Student: This site on a putative bacterial pre-16S rRNA nuclease mixes greasy and charged helical side chains beside a strand. How does a nanobody satisfy both kinds of chemistry? Both chains are numbered sequentially.

Target: MGILAIDFGLKRIGIAGSDDLGIASHPVKLLFNDSKEEYFDDILSIIGEREPDLILVGLPIKDDGRLKIQTDIENFAKKLMKLTSIKVTYWNENFTSKEADEILIKMNVSRKKRKSFQDMLAACLIIDSYLRSQK

Starting nanobody: QVQLQESGGGLVQAGGSLRLSCAASGSISSRSWMGWYRQAPGKEREFVAAISRGSIILYADSVKGRFTISRDNAKNTVYLQMNSLKPEDTAVYYCAVILVGRGKPNYWGQGTQVTVSS

Structure prediction before any mutation:
């Protein structure tokens, strides 16, 4: 079962994929989120090349129930669903983002390096979190 | 309690290769990461590489393309293949187990010396 995970952010979009056995995750690509939505061409190319069975879109939830990017994520996912026949499912990203921060802090990575790792690591952790839930 | 034993350090000429190993004894969480850090004389300990149990890998920029980290989960052992070594890679290399979770400490090895001569 091939899985593709998308961490859709305000400025950057992290893409990760599973191995052929669905055991492990790896980073695939980091894309820029711009107003022209040119990232759709790249995402569709990745989907065509990898042929996943499932696409996970990270959906973070704020503590106060308001999330400025949630509408953007939902619009992205709805448009993606129209462009591909592959199943698209939301996955709770809040714990993956917190887990990514905790890992990088415990690694004692510099503050600058933590920012550069976080987008790709968060996308990988979406897949890892999904795989743990299937047990 | 986790105990870490590094091996494979030594003296090597610039351009050469070394392979470090680190075996962990004791019970290790399935969410653990294993990694390598290094400390040159007079400098702070710095991150080199880490690998998750599920094979997610992170490298410091200074070693990308030259070093390869790998992990044998059955043996609780992490390896660092160091190629194209440079004099600035000279340091004590420490193995670490990074435990994700509140209040859990990281575990460190005693370190192994890597010396790269020009």
């Amino acid at each position: 079962m091939g899985i593709l995970a998308i961490d859709f952010g305000l400025k950057r979009i992290g893409i990760a994929g599973s191995d052929d056995l669905g055991i492990a995750s790896h980073p695939v690509k980091l894309l820029f989120n711009d107003s022209k939505e040119e990232y759709f061409d790249d995402i569709l190319s990745i989907i065509g090349e990898r042929e996943p069975d499932l696409i996970l879109v990270g959906l973070p939830i704020k503590d106060d129930g308001r999330l400025k990017i949630q509408t953007d994520i939902e619009n992205f996912a709805k448009k993606l669903m129209k462009l591909t026949s592959i199943k698209v499912t939301y996955w709770n990203e809040n714990f993956t983002s917190k887990e990514a921060d905790e890992i990088l802090i415990k690694m004692n990575v510099s503050r600058k390096k933590r920012k550069s790792f976080q987008d790709m690591l968060a996308a990988c952790l979406i897949i890892d979190s999904y795989l743990r839930s299937q047990k | 309690q986790v105990q870490l034993q590094e091996s494979g350090g030594g003296l090597v000429q610039a351009g050469g290769s070394l392979r470090l190993s680190c075996a962990a004894s004791g019970s290790i969480s399935s969410r653990s990461w294993m990694g390598w850090y290094r400390q040159a004389p007079g400098k702070e300990r710095e991150f080199v590489a880490a690998i998750s149990r599920g094979s997610i890998i992170l490298y410091a920029d200074s070693v990308k393309g030259r070093f390869t980290i790998s992990r044998d989960n059955a043996k609780n052992t992490v390896y660092l293949q160091m190629n194209s070594l440079k004099p600035e890679d000279t340091a004590v290399y420490y193995c670490a187990v990074i435990l994700v979770g509140r209040g859990k400490p990281n575990y460190w090895g005693q370190g192994t010396q890597v010396t790269v001569s020009s």

Tutor: Every structure and binding outcome here is computed, not measured. Initially, the binder's W33, Y37, A50, L58 and I98 surround target M107. Its I56 meets target C124, L125 and D128, while CDR3 hydrogen-bonds to target K106.

Student: Do R53H and V100I together compromise binding?

Tutor: No, they bring a large predicted improvement, and both carry forward. Binder position 53 in CDR2 has no steady contact either way. In CDR3, V100 touches target I103, while the longer I100 also reaches target K106. Extra nonpolar contact may help, but neither replacement is tested alone.

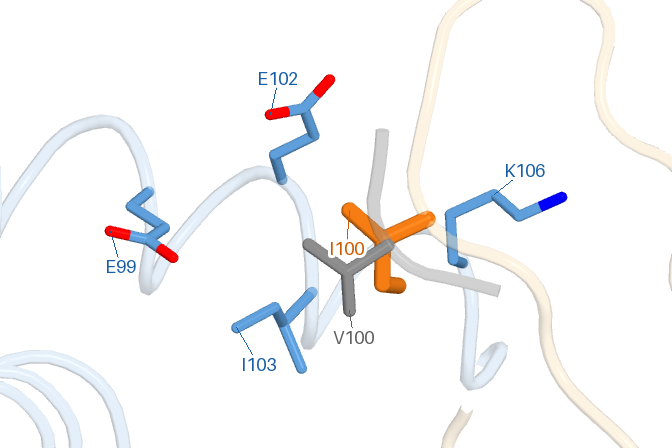
V100I near target E99, E102, I103 and K106, with the old side chain gray, the new orange and the target's residues blue. Only one of the repeated predictions is pictured each time, with dashes for its possible hydrogen bonds; the discussion ignores those that don't recur across predictions.

Student: What would you expect from L58Y?

Tutor: Expect much weaker binding than the best design so far. L58 in CDR2 nestles against target P27, M107 and L121, whereas the tyrosine variant cannot be placed reliably. A bulky ring with a hydroxyl probably fits this nonpolar patch poorly.

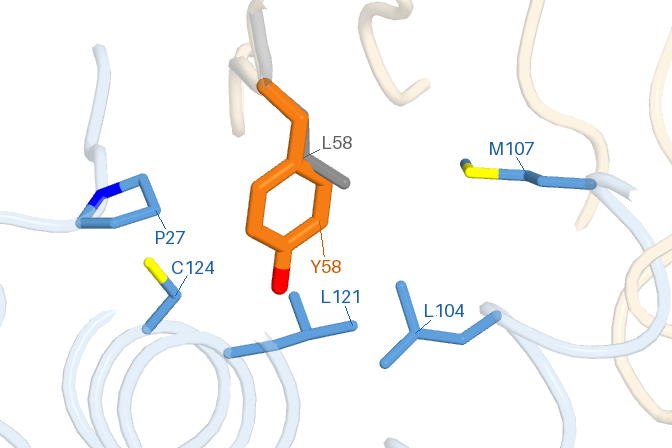
L58Y overlaid on the earlier pose, near target P27, M107 and L121.

Student: What happens if we go with S55G?

Tutor: Predicted binding gets weaker. S55 in CDR2 touches target A24 and forms a backbone hydrogen bond with target S25; glycine only grazes them. Binder I56 also trades target L125 and D128 for L121. Glycine's flexibility may loosen the loop.

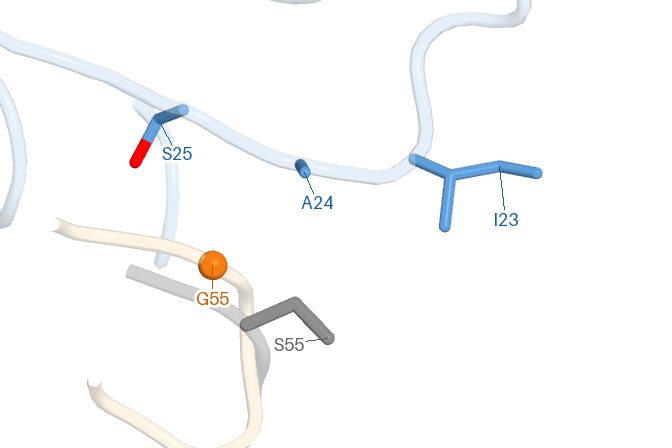
S55G beside target I23, A24 and S25.

Student: After N106W, how well does the nanobody bind?

Tutor: Much less well, by prediction. The binder's N106 in CDR3 hydrogen-bonds to both the backbone and side chain of target K106. Tryptophan keeps the backbone bond and leans on target K106, M107 and N108. But binder I98 loses target M107, and L99 loses its bond to K106, suggesting that the ring displaces its neighbors.

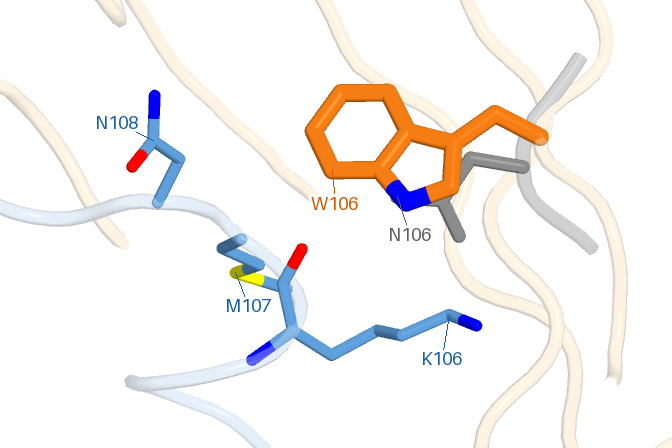
N106W with target K106, M107 and N108.

Student: Would the Y59S variant bind more weakly or more strongly?

Tutor: Probably neither; the predictions are roughly equal, and Y59 stays. Either side chain at this CDR2 position only brushes target F117, so the ring seems to contribute little.

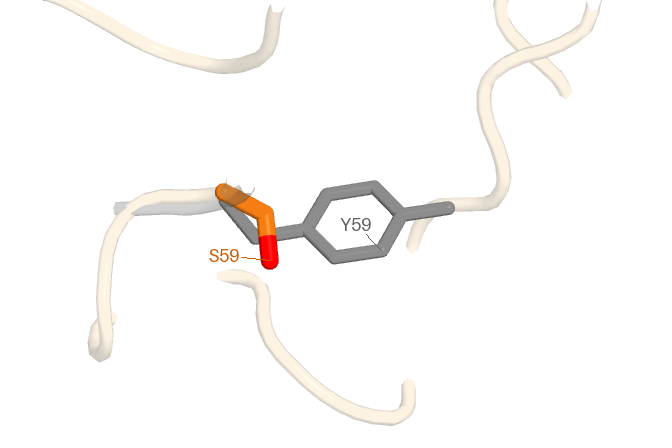
Y59S, with no target residue close enough to draw.

Student: Do W33H and N106E together compromise binding?

Tutor: Yes, severely in the prediction, with no trustworthy placement. W33 in CDR1 normally covers target I103, M107 and L121, and histidine is smaller and more polar. Glutamate replaces the amide that bonds to target K106. Either change could be responsible.

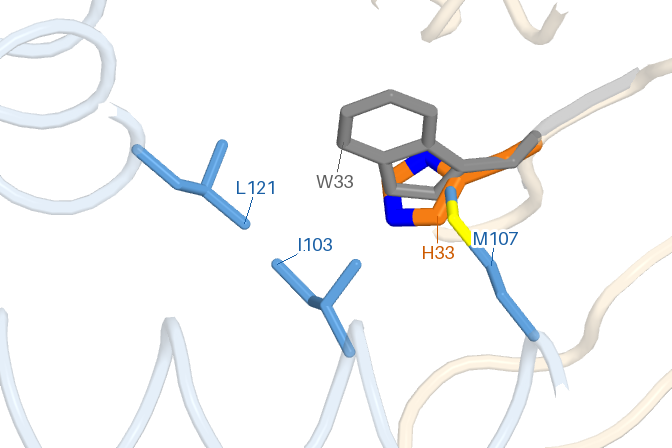
W33H overlaid on the earlier pose, near target I103, M107 and L121.

Student: What would you expect from N106D?

Tutor: Expect weaker binding. Aspartate forms a salt bridge with target K106 in place of asparagine's hydrogen bonds. It cannot donate to a backbone carbonyl as an amide can, and the charge pair apparently fails to compensate.

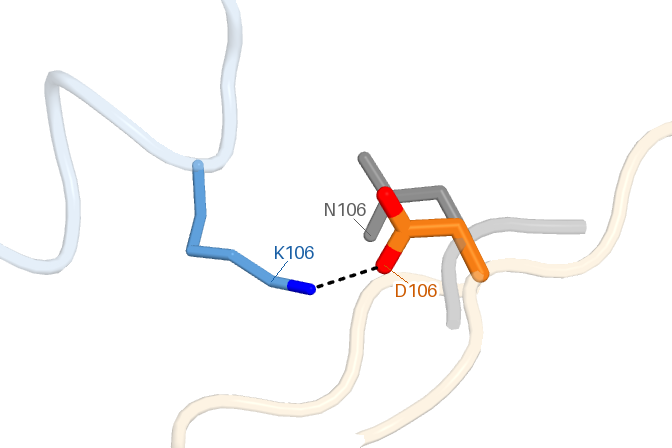
N106D beside target K106.

Student: What happens with I56L?

Tutor: Predicted binding gets much weaker. I56 in CDR2 rests against target C124, L125 and D128, while the leucine variant finds no dependable position. The side chains are isomers, so shape probably matters more than greasiness here.

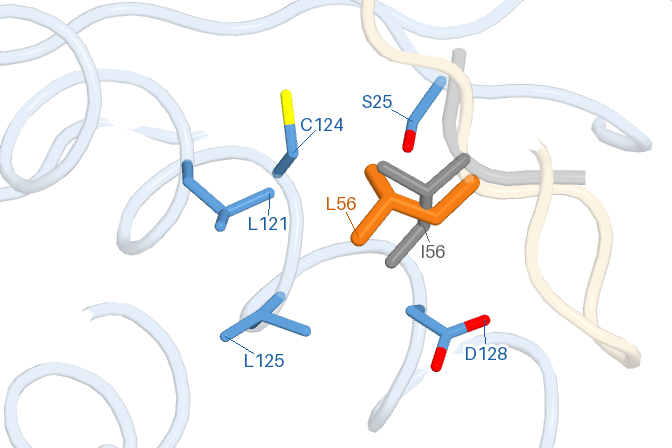
I56L near target L121, C124, L125 and D128.

Student: After S55G with L99Q, how well does it bind?

Tutor: Probably less well, the prediction says. Glycine again loses the bond to target S25, as does binder I57, while binder I56 loses target L125 and L58 loses P27. Binder R31 also nears the like-charged target R132. In CDR3, Q99 keeps leucine's backbone bond to target K106. Since S55G alone also falls behind, glutamine need not be the cause.

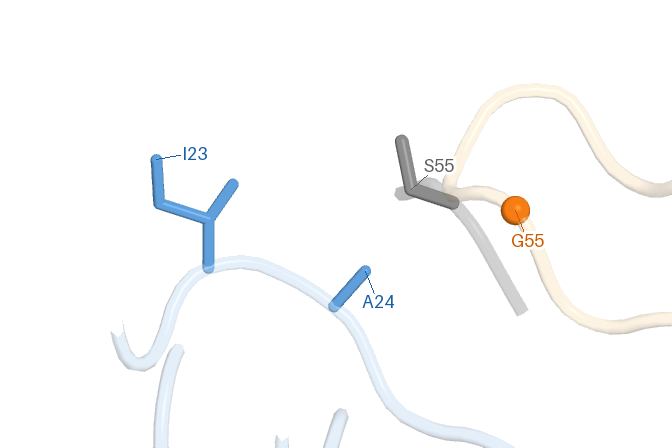
S55G beside target I23 and A24.

Student: Would I56V with I57M bind more weakly or more strongly?

Tutor: The prediction is far weaker. V56 keeps isoleucine's partners, but M57 loses the backbone bond to target S25, and so does binder S55. The binder's L58 and I100 shed contacts while W33 and Y37 gain some. That suggests a shifted interface, which cannot be pinned on either replacement alone.

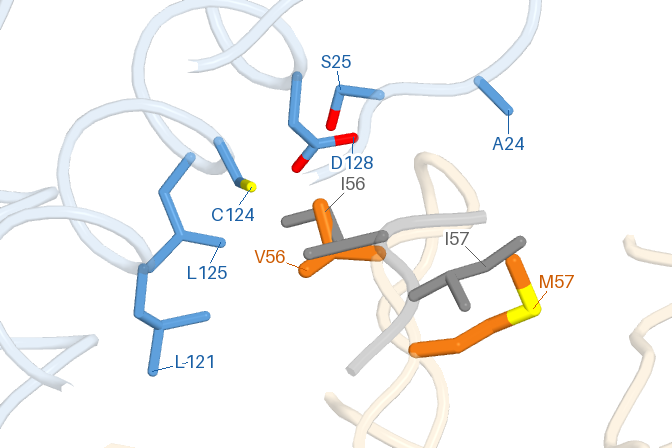
I56V and I57M near target A24, S25, C124, L125 and D128.

Student: Does I57L compromise binding?

Tutor: No, it is a predicted improvement and joins the best design so far. Leucine keeps this CDR2 position's backbone bond to target S25 and adds contact with target A24. Branching farther from the backbone may let it reach that small methyl group.

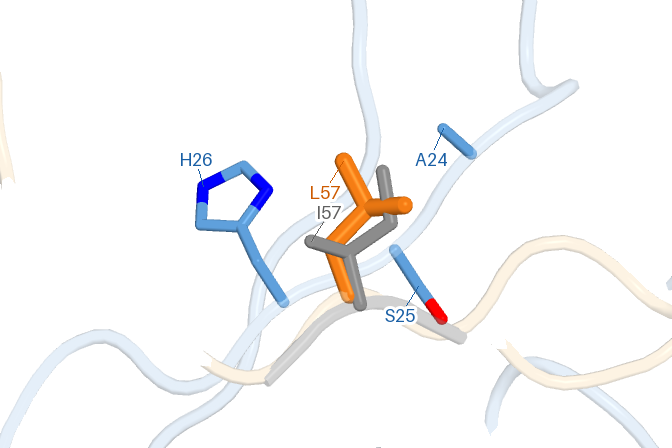
I57L beside target A24, S25 and H26.

Student: What would you expect from L57Y?

Tutor: Expect much weaker binding. Tyrosine retains leucine's contacts with target A24 and S25, and also touches and hydrogen-bonds to target H26. The contacts do not explain the drop.

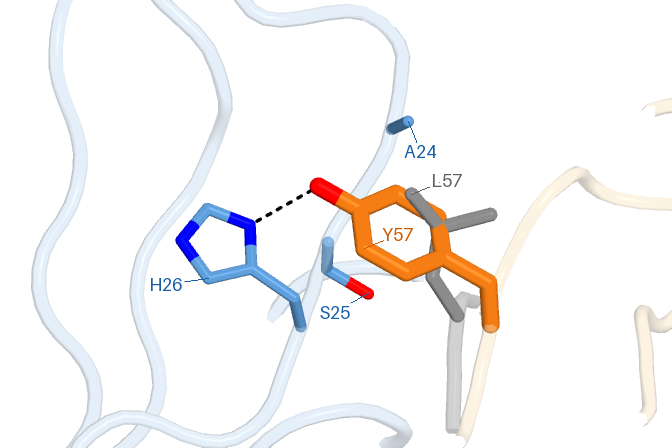
L57Y beside target A24, S25 and H26.

Student: What happens if we go with I56Y?

Tutor: Computed binding falls sharply. Isoleucine sits against target C124 and D128 here, but with tyrosine the complex has no reliable arrangement. As with leucine, a shape mismatch against the helix is plausible.

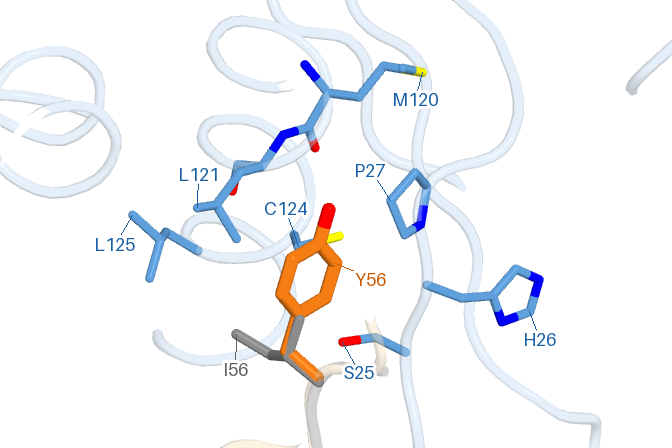
I56Y overlaid on the earlier pose, near target L121, C124 and L125.

Student: After S55V, how well does it bind?

Tutor: Much less well, by prediction. Valine keeps serine's contacts with target A24 and S25 and adds I23. However, binder L57 loses target A24, and framework F47 loses target V109. Branching next to the backbone may nudge the binder out of place.

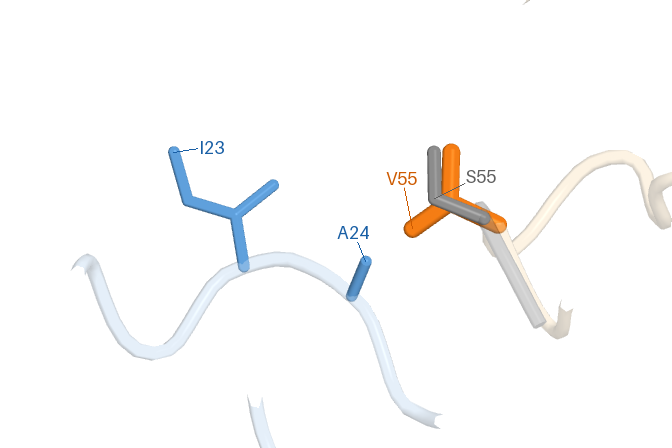
S55V beside target I23 and A24.

Student: Would S55Y with G101Y bind more weakly or more strongly?

Tutor: Probably neither; they are predicted roughly equal, and neither replacement is kept. Y55 adds target I23 to serine's contacts. In CDR3, G101 skims target E102, while Y101 has no lasting partner. Binder F47 loses target V109, and I100 loses E102. Opposing effects could be cancelling.

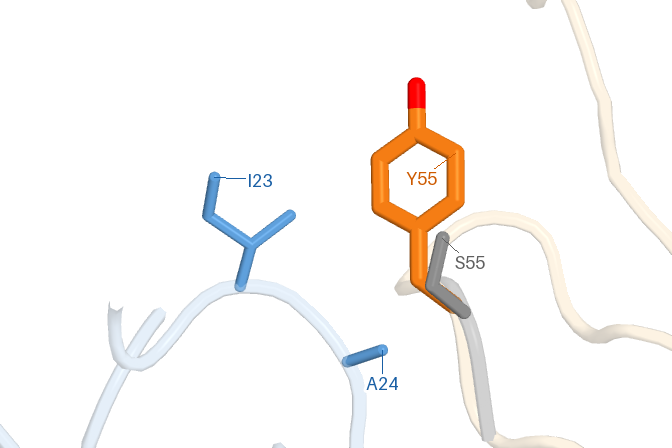
S55Y beside target I23 and A24.

Student: Does S55L compromise binding?

Tutor: No, predicted binding improves, and leucine carries forward. Like serine, it touches target A24 and bonds through its backbone to target S25. It may cover A24 better without disturbing its neighbors, but the unchanged partners leave the gain unexplained.

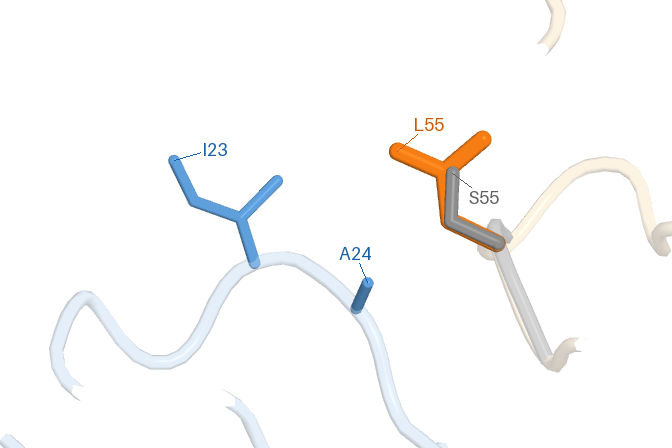
S55L beside target I23 and A24.

Student: What would you expect from L55F with L57W?

Tutor: Expect much weaker binding. Both keep their backbone bonds to target S25. F55 adds target I23, W57 swaps target A24 for H26, and binder I56 loses target L125. The rings may crowd this edge, though their effects cannot be separated.

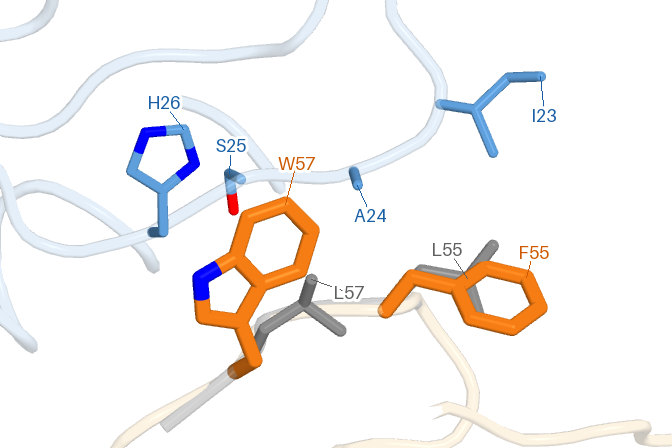
L55F and L57W near target I23, A24, S25 and H26.

Student: Which design comes out best overall?

Tutor: The one carrying R53H, S55L, I57L and V100I. It is predicted to bind far better than the start, with a confidently modelled interface.

Final nanobody: QVQLQESGGGLVQAGGSLRLSCAASGSISSRSWMGWYRQAPGKEREFVAAISHGLILLYADSVKGRFTISRDNAKNTVYLQMNSLKPEDTAVYYCAVILIGRGKPNYWGQGTQVTVSS

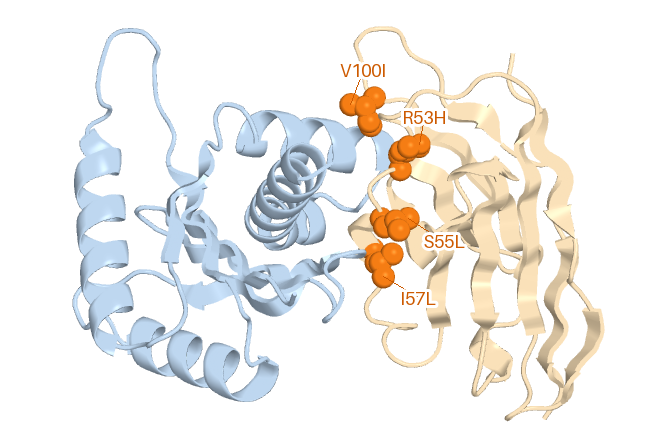
The final complex, with the target pale blue, the binder pale orange and the changed side chains as orange spheres.

Student: So what does this target want from a binder?

Tutor: The predictions favor nonpolar cover for target I103, M107 and L121, supplied chiefly by binder W33 and L58, with Y37, A50, I98 and I100 around them. They favor isoleucine at binder 56 against target C124, L125 and D128, and leucines at 55 and 57 that touch target A24 while their backbones bond to S25. For target K106, they favor backbone bonds from CDR3 and a neutral asparagine at binder 106.

They argue against glycine or valine at binder 55, leucine or tyrosine at 56, tyrosine at 57 or 58, and tryptophan or aspartate at 106. An added contact or salt bridge is no guarantee of stronger predicted binding, especially when existing bonds are lost.